Substitutions in a minibinder against a cupin barrel protein

The target was a Cupin 2 barrel domain-containing protein from Fimbriimonas ginsengisoli. Its binding site was a largely hydrophobic face of β-strands bordered by loops.

Target sequence: MTLLVWRPSEGIAEHVNEEMDVLVVGFAGEGLISIDDENHSVNAGQAILIPKGSKRSILALDGGFSHLNVHQRRKRLMPGLGTDSWKNRVLP

Starting 64-residue minibinder: SEALSVKQAVEFVSDVIREMLRETGETGILELDDKEFVIDSEESLRRAIEDLAKILRRAGFKDN

The two are predicted to dock like this:
């Protein structure tokens, strides 16, 4: 299932993806995303890039959270690309 | 407010994926249902977005 729909207080337990970066794209509600123990709020119409190798979790807040994950395989961090500039940043 | 329309969602996903592809030069992998889309062009993006719109409508998202 590519569209992920979480009821309040549901989500994805803490884990690490060693192979792929994950772009989390929010469609409804609000998610609290922890990346290496730092919390980021993602609302509908926002996105965040979670680098491979980071410790991450997703927790749906009171309105629930609906999102999509876009995976990207990269060999290493790419110079001048979105990986470093997007790391742990909520877009827009 | 609390939810994007189907139009807003597909436009947002399109814009974000385009930016990611432009910045990284890598391919994106979008998994929709049992399908995996290797996104490396505007054509592959458009096909993935058509399927995403269907999935969003089935999930109850409104068109506008």
């Amino acid at each position: 299932m590519t569209l992920l729909v979480w009821r309040p207080s549901e989500g994805i337990a803490e884990h690490v993806n060693e192979e792929m970066d994950v772009l989390v794209v929010g469609f409804a509600g609000e998610g609290l995303i922890s990346i290496d123990d730092e919390n980021h709020s993602v609302n509908a119409g926002q996105a965040i890039l979670i680098p491979k190798g980071s410790k991450r979790s997703i927790l749906a807040l009171d309105g629930g959270f609906s999102h999509l994950n876009v995976h990207q395989r990269r060999k290493r961090l790419m110079p001048g690309l979105g990986t470093d500039s997007w790391k742990n940043r909520v877009l827009p | 407010s609390e939810a994007l329309s189907v139009k807003q969602a597909v436009e947002f996903v399109s814009d974000v994926i385009r930016e990611m592809l432009r910045e990284t030069g890598e391919t994106g992998i979008l998994e929709l249902d049992d399908k995996e889309f290797v996104i490396d062009s505007e054509e592959s993006l458009r096909r993935a977005i058509e399927d995403l719109a269907k999935i969003l409508r089935r999930a109850g998202f409104k068109d506008n």

Initially, the binder's first helix lay across target Leu23, Val25, Phe27, Leu68 and Val70. Its first strand formed a backbone hydrogen bond with target His71, and its second helix covered target Leu3. All structures and outcomes were computed predictions, not measurements. Each variant was compared with the parent sequence, meaning the best design at that point.

1. With Thr27Pro, the binder was predicted to outperform the parent sequence, and the substitution was kept. This loop residue only grazed target Gln72 as threonine, and His71 and Gln72 as proline. Neighbouring binder Glu26 gained a backbone hydrogen bond to target Gln72, and binder Glu19 a salt bridge with target Arg89. Proline restricts the backbone and may have steadied the loop.

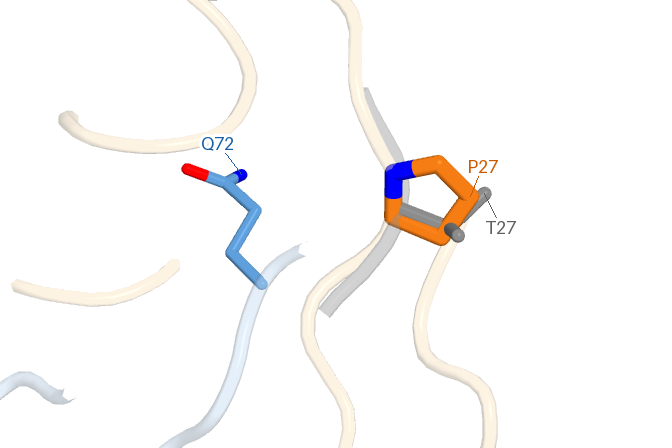
Thr27Pro beside target Gln72, with the old side chain gray, the new one orange and target residues blue. Each close-up shows one of several predicted models, with close polar atoms joined by dashes; some don't hold up in repeat predictions, and the text doesn't count them.

2. The binder with Leu32Phe was a weaker predicted hit than the parent sequence. In the first strand, phenylalanine rested against target Thr2, which leucine had scarcely reached, but binder Ile55 lost its contact there. The larger ring may have displaced existing packing.

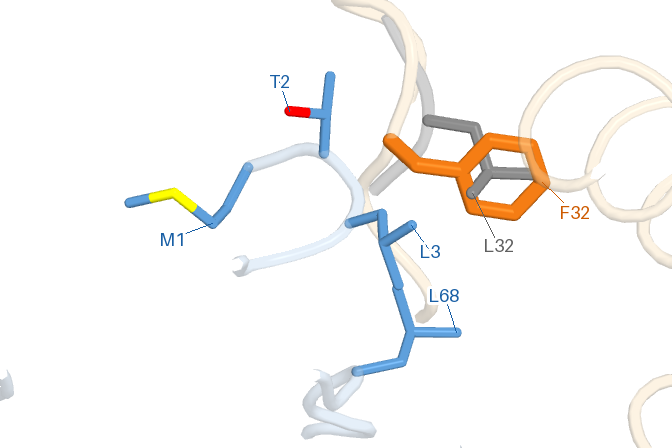
Leu32Phe with target Met1, Thr2, Leu3 and Leu68.

3. Relative to the parent sequence, Glu2Pro + Ala3Pro was predicted to bind better, and both substitutions were kept. In this N-terminal loop, position 2 still brushed target Ala44 and position 3 still lay against target Ala28, while binder Ile55 lost target Thr2. The contacts did not explain the gain, although a stiffer loop was a possible cause.

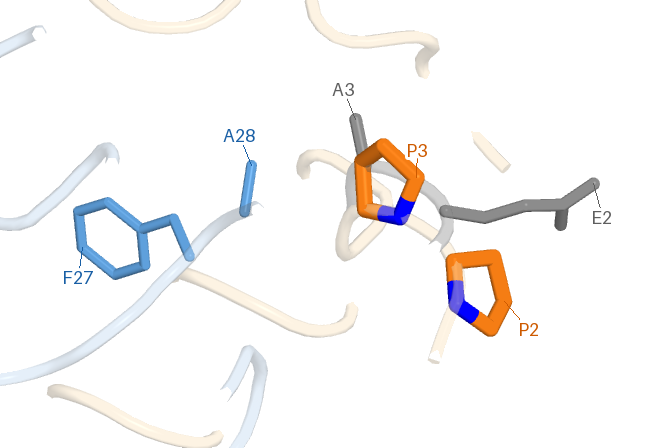
Glu2Pro + Ala3Pro near target Phe27 and Ala28.

4. Given Phe12Met + Val16Glu, the variant was expected to fall short of the parent sequence in binding. In the first helix, methionine retained the ring's contacts with target Val25, Gly45, Gln46 and Ala47. Position 16 kept target Leu23 but lost Trp86, which also parted from binder Glu19 and Met20. Reduced burial of that tryptophan may have mattered, but neither substitution was isolated.

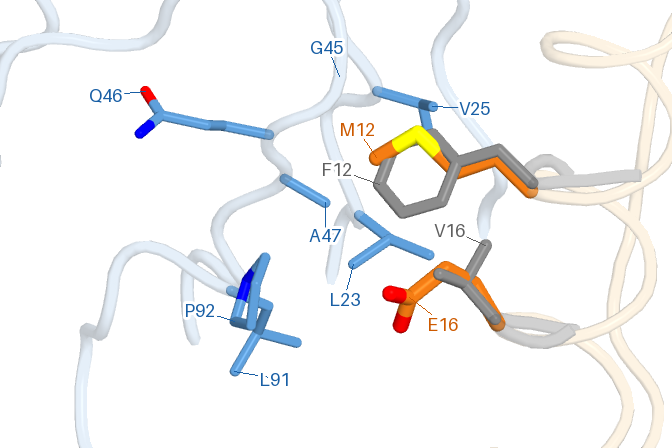
Phe12Met + Val16Glu with target Leu23, Val25 and Gly45 to Ala47.

5. The modelled effect of Leu30Ile was to leave binding about as it was, so leucine stayed. This strand side chain moved from target Leu68 to Val70, while binder Val13 replaced binder Leu52 against target Leu68. The exchange of hydrophobic contacts appeared roughly even.

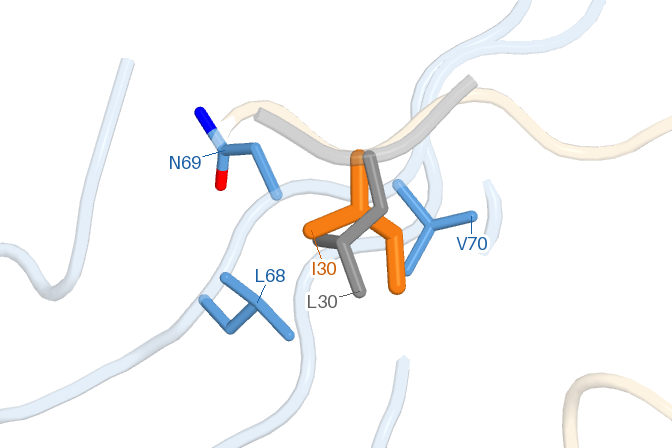
Leu30Ile with target Leu68, Asn69 and Val70.

6. Carrying Val16Glu + Glu19Ala + Leu30Ile, the binder was predicted to bind far more readily, and it became the parent sequence. The pose shifted. Position 16 left target Leu23 and Trp86 for Ala47 and Leu91, helix position 19 gave up target Trp86 without finding a steady partner, and position 30 moved from target Leu68 to Val70. Binder Val13 gained target Val25 and Leu68, and binder Met20 traded target Val70 and Trp86 for Leu49. Since Leu30Ile alone had been neutral and Val16Glu had belonged to an unfavorable pair, the gain may have needed Glu19Ala or the combination.

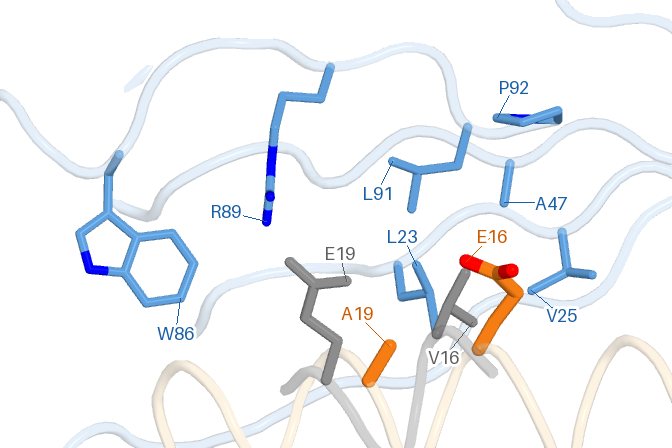
Val16Glu + Glu19Ala with target Leu23, Ala47, Trp86, Arg89 and Leu91.

7. With Val13Met + Ile17Trp, the parent sequence remained by far the better predicted binder. From the first helix, Val13 had contacted target Val25, Phe27 and Leu68, and Ile17 had contacted target Val70. The variant could not be placed reliably, suggesting that this face had little room for larger side chains.

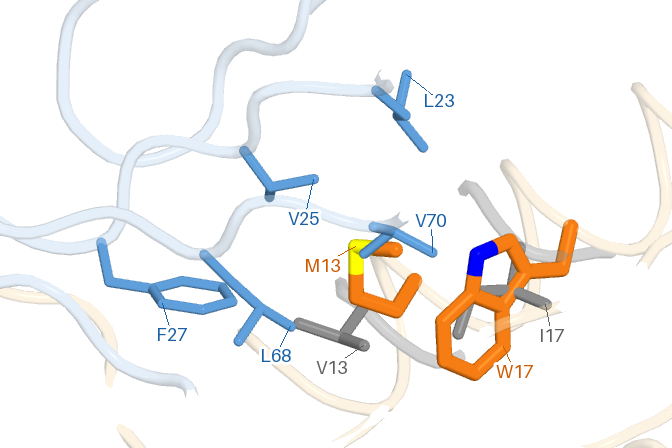
Val13Met + Ile17Trp with target Val25, Phe27, Leu68 and Val70.

8. The binder with Pro3Gln + Glu26Asp was a far weaker predicted hit than the parent sequence. Position 3 stayed against target Ala28. Loop residue Glu26 had only skimmed target Lys75, whereas aspartate contacted target Arg74 and formed hydrogen bonds with Gln72 and Lys75. However, binder Phe12, Glu16 and Met20 lost target Pro92, Leu91 and Leu49, respectively. The new bonds apparently did not offset the loss of this packing or of the proline.

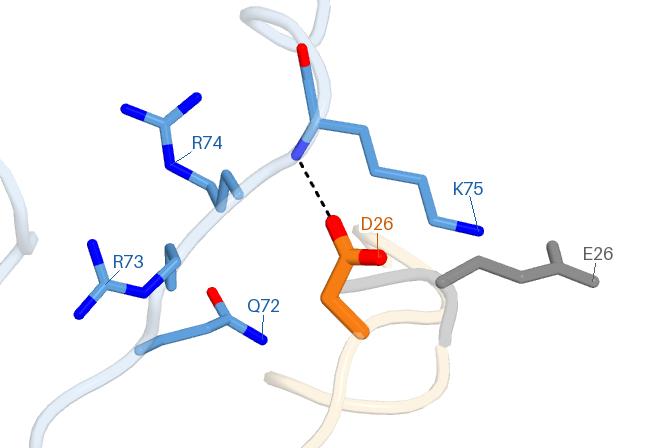
Glu26Asp with target Gln72 to Lys75.

9. Relative to the parent sequence, Phe12Tyr + Met20Phe + Glu31Gln was predicted to bind far worse. In the helix, position 12 lost target Pro92 and position 20 lost target Leu23. Strand position 31 lost its packing against target Met20 and its backbone hydrogen bond with target His71, making only glancing contact with target Met1 and Thr2. Any of the three could have contributed.

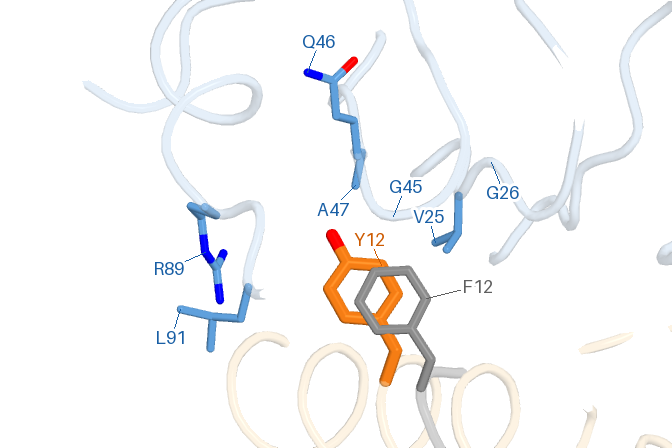
Phe12Tyr with target Val25, Gly45 to Ala47, Arg89 and Leu91.

10. Given Glu31Asp, the variant was expected to bind less well than the parent sequence. The residue left target Met20, and its backbone paired with target Thr2 instead of His71. The salt bridge from binder Glu23 to target Arg89 also disappeared. As charge was conserved, aspartate's shorter reach or lower strand propensity was a plausible cause.

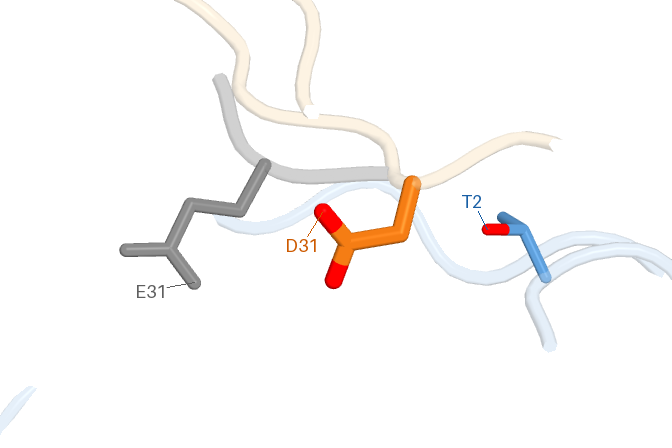
Glu31Asp near target Thr2, with the old binder laid onto the new pose.

11. The modelled effect of Pro3Ala + Phe12Leu + Ile30Leu was to weaken binding greatly. Position 3 kept target Ala28, and position 30 returned from target Val70 to Leu68. Leu12 retained target Val25 and Gly45 but not Gln46, Ala47 or Pro92. Leucine seemed too small to cover that patch, although its share of the loss was unresolved.

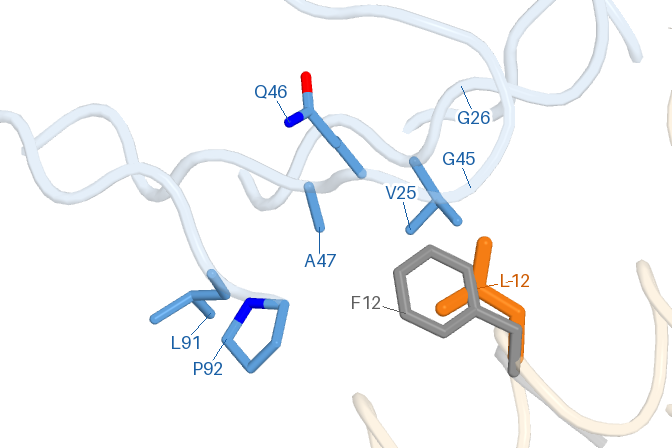
Phe12Leu with target Val25, Gly45 to Ala47 and Pro92.

12. Carrying Glu26Asp + Leu52Ile, the binder was predicted to bind far less readily. Aspartate again replaced a marginal contact with hydrogen bonds to target Gln72 and Lys75, while position 52, in the second helix, moved from target Met1 to Leu68. As in variant 8, binder Glu16 and Met20 lost target Leu91 and Leu49, suggesting that drawing the loop closer compromised helix packing.

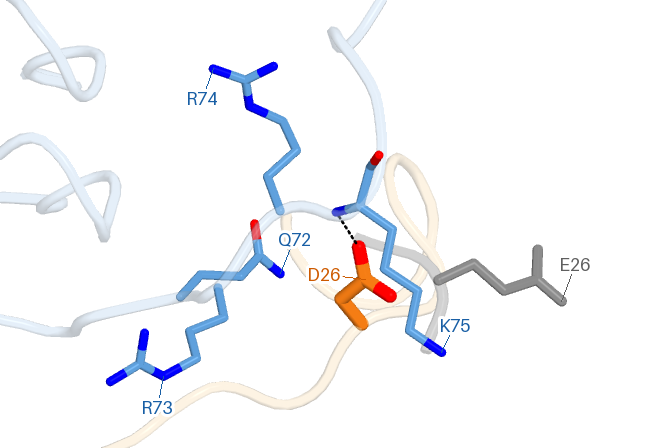
Glu26Asp beside target Gln72, Arg73, Arg74 and Lys75.

13. With Pro3Ala alone, the parent sequence remained much the better predicted binder. Both side chains lay against target Ala28, yet binder Phe12, Thr24 and Pro27 lost target Pro92, Arg74 and Lys75, respectively. Proline's value therefore probably lay in backbone restraint, and its removal may also have contributed to the outcomes of variants 8 and 11.

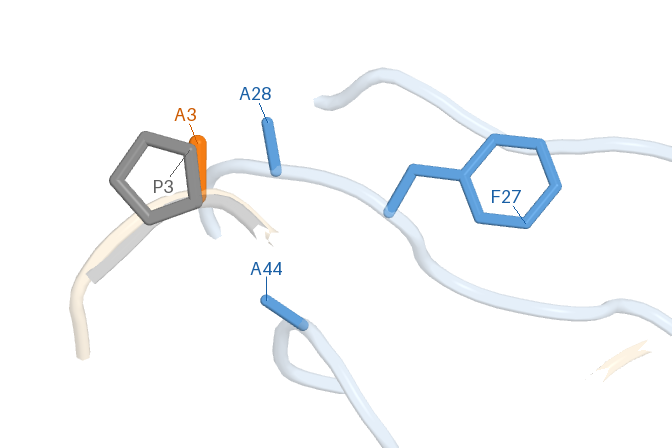
Pro3Ala with target Phe27, Ala28 and Ala44.

14. The binder with Glu16Asp + Glu23Met + Ala59Ile was a far weaker predicted hit than the parent sequence. In the first helix, Glu16 had reached target Ala47 and Leu91, and Glu23 had paired with target Arg89. Ala59, in the second helix, had lightly touched target Leu3. No dependable binding arrangement emerged, leaving shorter reach, lost charge and added bulk all as possible causes.

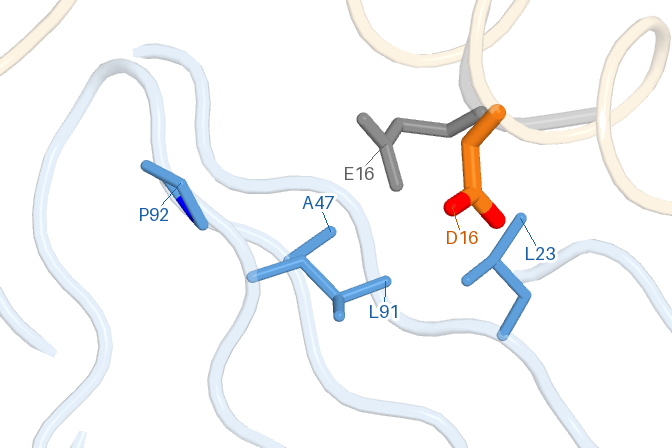
Glu16Asp laid onto the earlier pose, with target Leu23, Ala47, Leu91 and Pro92.

15. Relative to the parent sequence, Pro3Ala + Ile30Val was predicted to bind far worse. Position 3 kept target Ala28, and valine touched target Leu68 in addition to Val70. The pose shifted, separating binder Val13, Met20 and Thr24 from target Val25, Leu49 and Arg74, respectively. Because Pro3Ala alone was very costly, valine's contribution could not be judged.

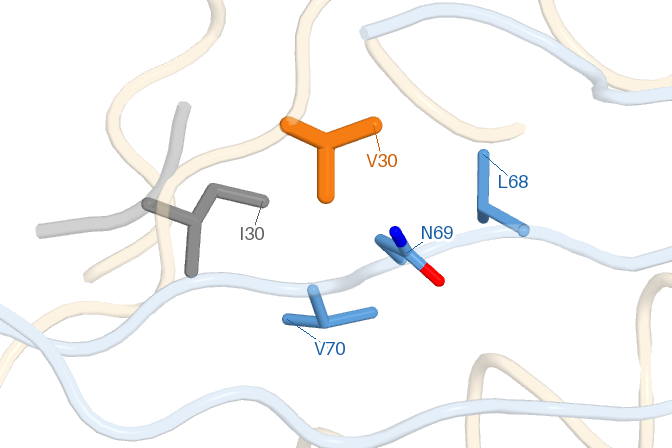
Ile30Val with target Leu68 to Val70, the old binder laid onto the new pose.

16. Given Pro3Ala + Glu16Val + Ile55Val, the variant was expected to fall short of the parent sequence in binding. Position 3 still met target Ala28, position 16 returned from target Ala47 and Leu91 to Leu23 and Trp86, and position 55, in the second helix, kept target Leu3 but lost Met1. The decline was smaller than for Pro3Ala alone, which the contacts did not clearly explain.

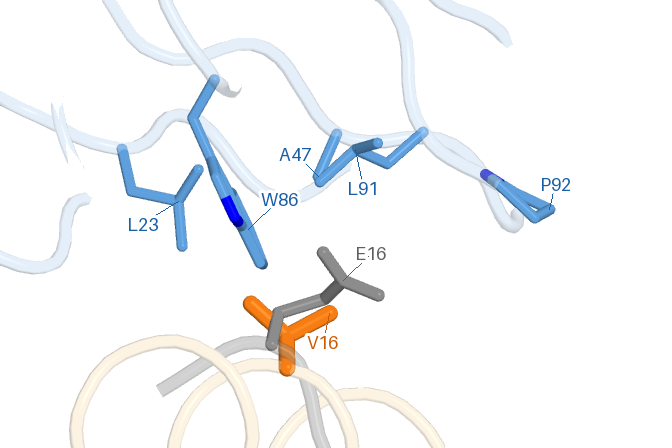
Glu16Val with target Leu23, Ala47, Trp86 and Leu91.

17. The modelled effect of Glu16Arg was to weaken binding. Arginine kept target Ala47 but exchanged Leu91 for Leu23, and binder Glu23 lost its salt bridge with target Arg89. A longer, positively charged side chain may have been poorly suited to the surroundings of that target arginine.

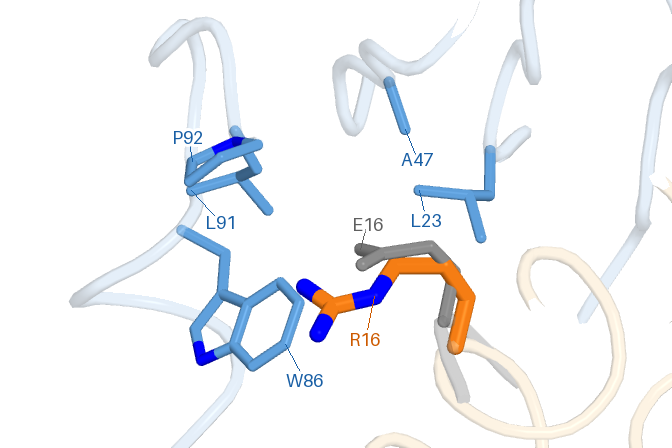
Glu16Arg with target Leu23, Ala47, Trp86 and Leu91.

18. Carrying Ala9Val + Met20His + Ala48Lys, the binder was predicted to bind far less readily. Among these helical residues, Ala9 had sat against target Phe27, Met20 had spanned target Leu23, Leu49 and Gln72, and Ala48 had just reached target Met1. The variant's placement was uncertain, so crowding at position 9 and polarity at position 20 or 48 were only conjectures.

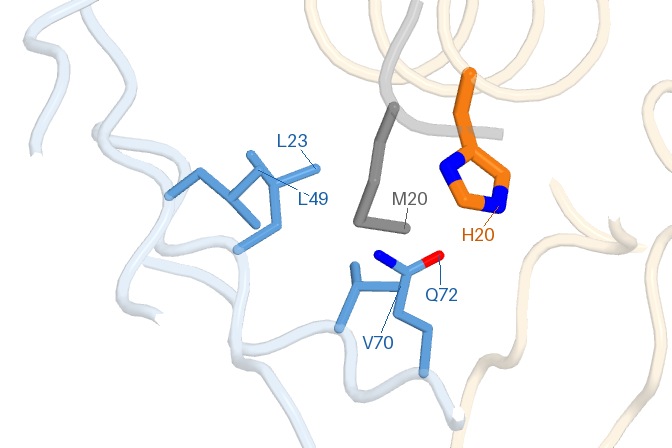
Binder Met20His laid onto the earlier pose, with target Leu23, Leu49, Val70 and Gln72.

19. With Ser1Thr, the binder roughly matched the parent sequence in predicted binding, and serine was retained. The terminal serine had grazed target Asn43 and Ala44, whereas threonine settled against Ala44. Binder Thr24 and Pro27 lost target Trp86 and Lys75, perhaps cancelling any small gain.

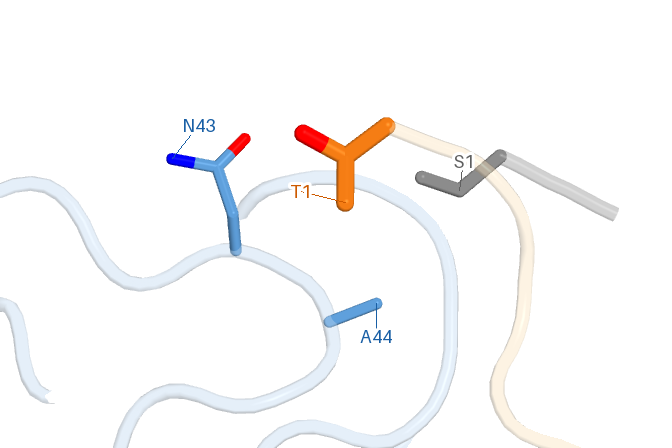
Ser1Thr with target Asn43 and Ala44.

The best design overall was variant 6, which carried Glu2Pro + Ala3Pro + Val16Glu + Glu19Ala + Thr27Pro + Leu30Ile. It was predicted to bind far better than the starting design, and its interface was modelled with confidence.

Final sequence: SPPLSVKQAVEFVSDEIRAMLRETGEPGIIELDDKEFVIDSEESLRRAIEDLAKILRRAGFKDN

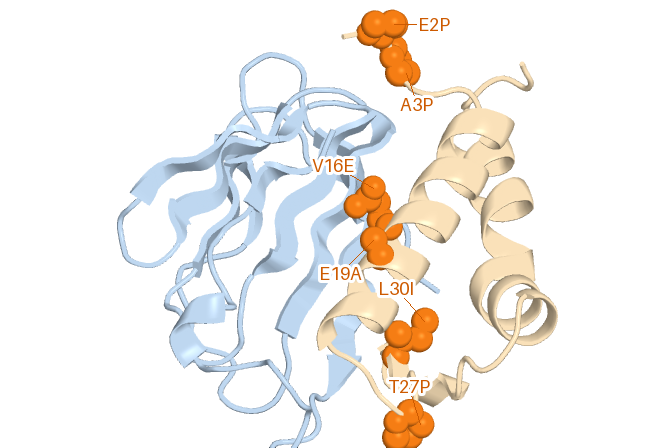
The final complex, with the target pale blue, the binder pale orange and side chains that differ from the start as orange spheres.

The predictions favored a first helix fitted closely to the target's hydrophobic strands. Small Ala9 and aliphatic Val13 and Ile17 covered target Val25, Phe27, Leu68 and Val70. The Phe12 ring spread over target Gly45 to Ala47 and Pro92, and flexible binder Met20 reached target Leu23 and Leu49. Glutamate suited position 16, against target Ala47 and Leu91, in the design that also carried Ala19 and Ile30, while Glu23 supplied a negative charge for target Arg89.

Around this helix, the favored design had loop prolines, best supported at positions 3 and 27. Backbone hydrogen bonds joined binder Leu4 to target Phe27 and binder Glu31 to target His71, and binder Ile30 lay on target Val70. Aliphatic side chains of the second helix covered target Met1 and Leu3.

The predictions disfavored the single substitutions Pro3Ala, Glu16Arg, Glu31Asp and, in an earlier parent sequence, Leu32Phe. Larger residues at positions 9, 13 and 17, replacements of binder Phe12, Met20 or Glu23, and aspartate at position 26 fared poorly too, although only in combinations. Extra hydrogen bonds at the rim of the site brought no predicted benefit where helix packing was lost.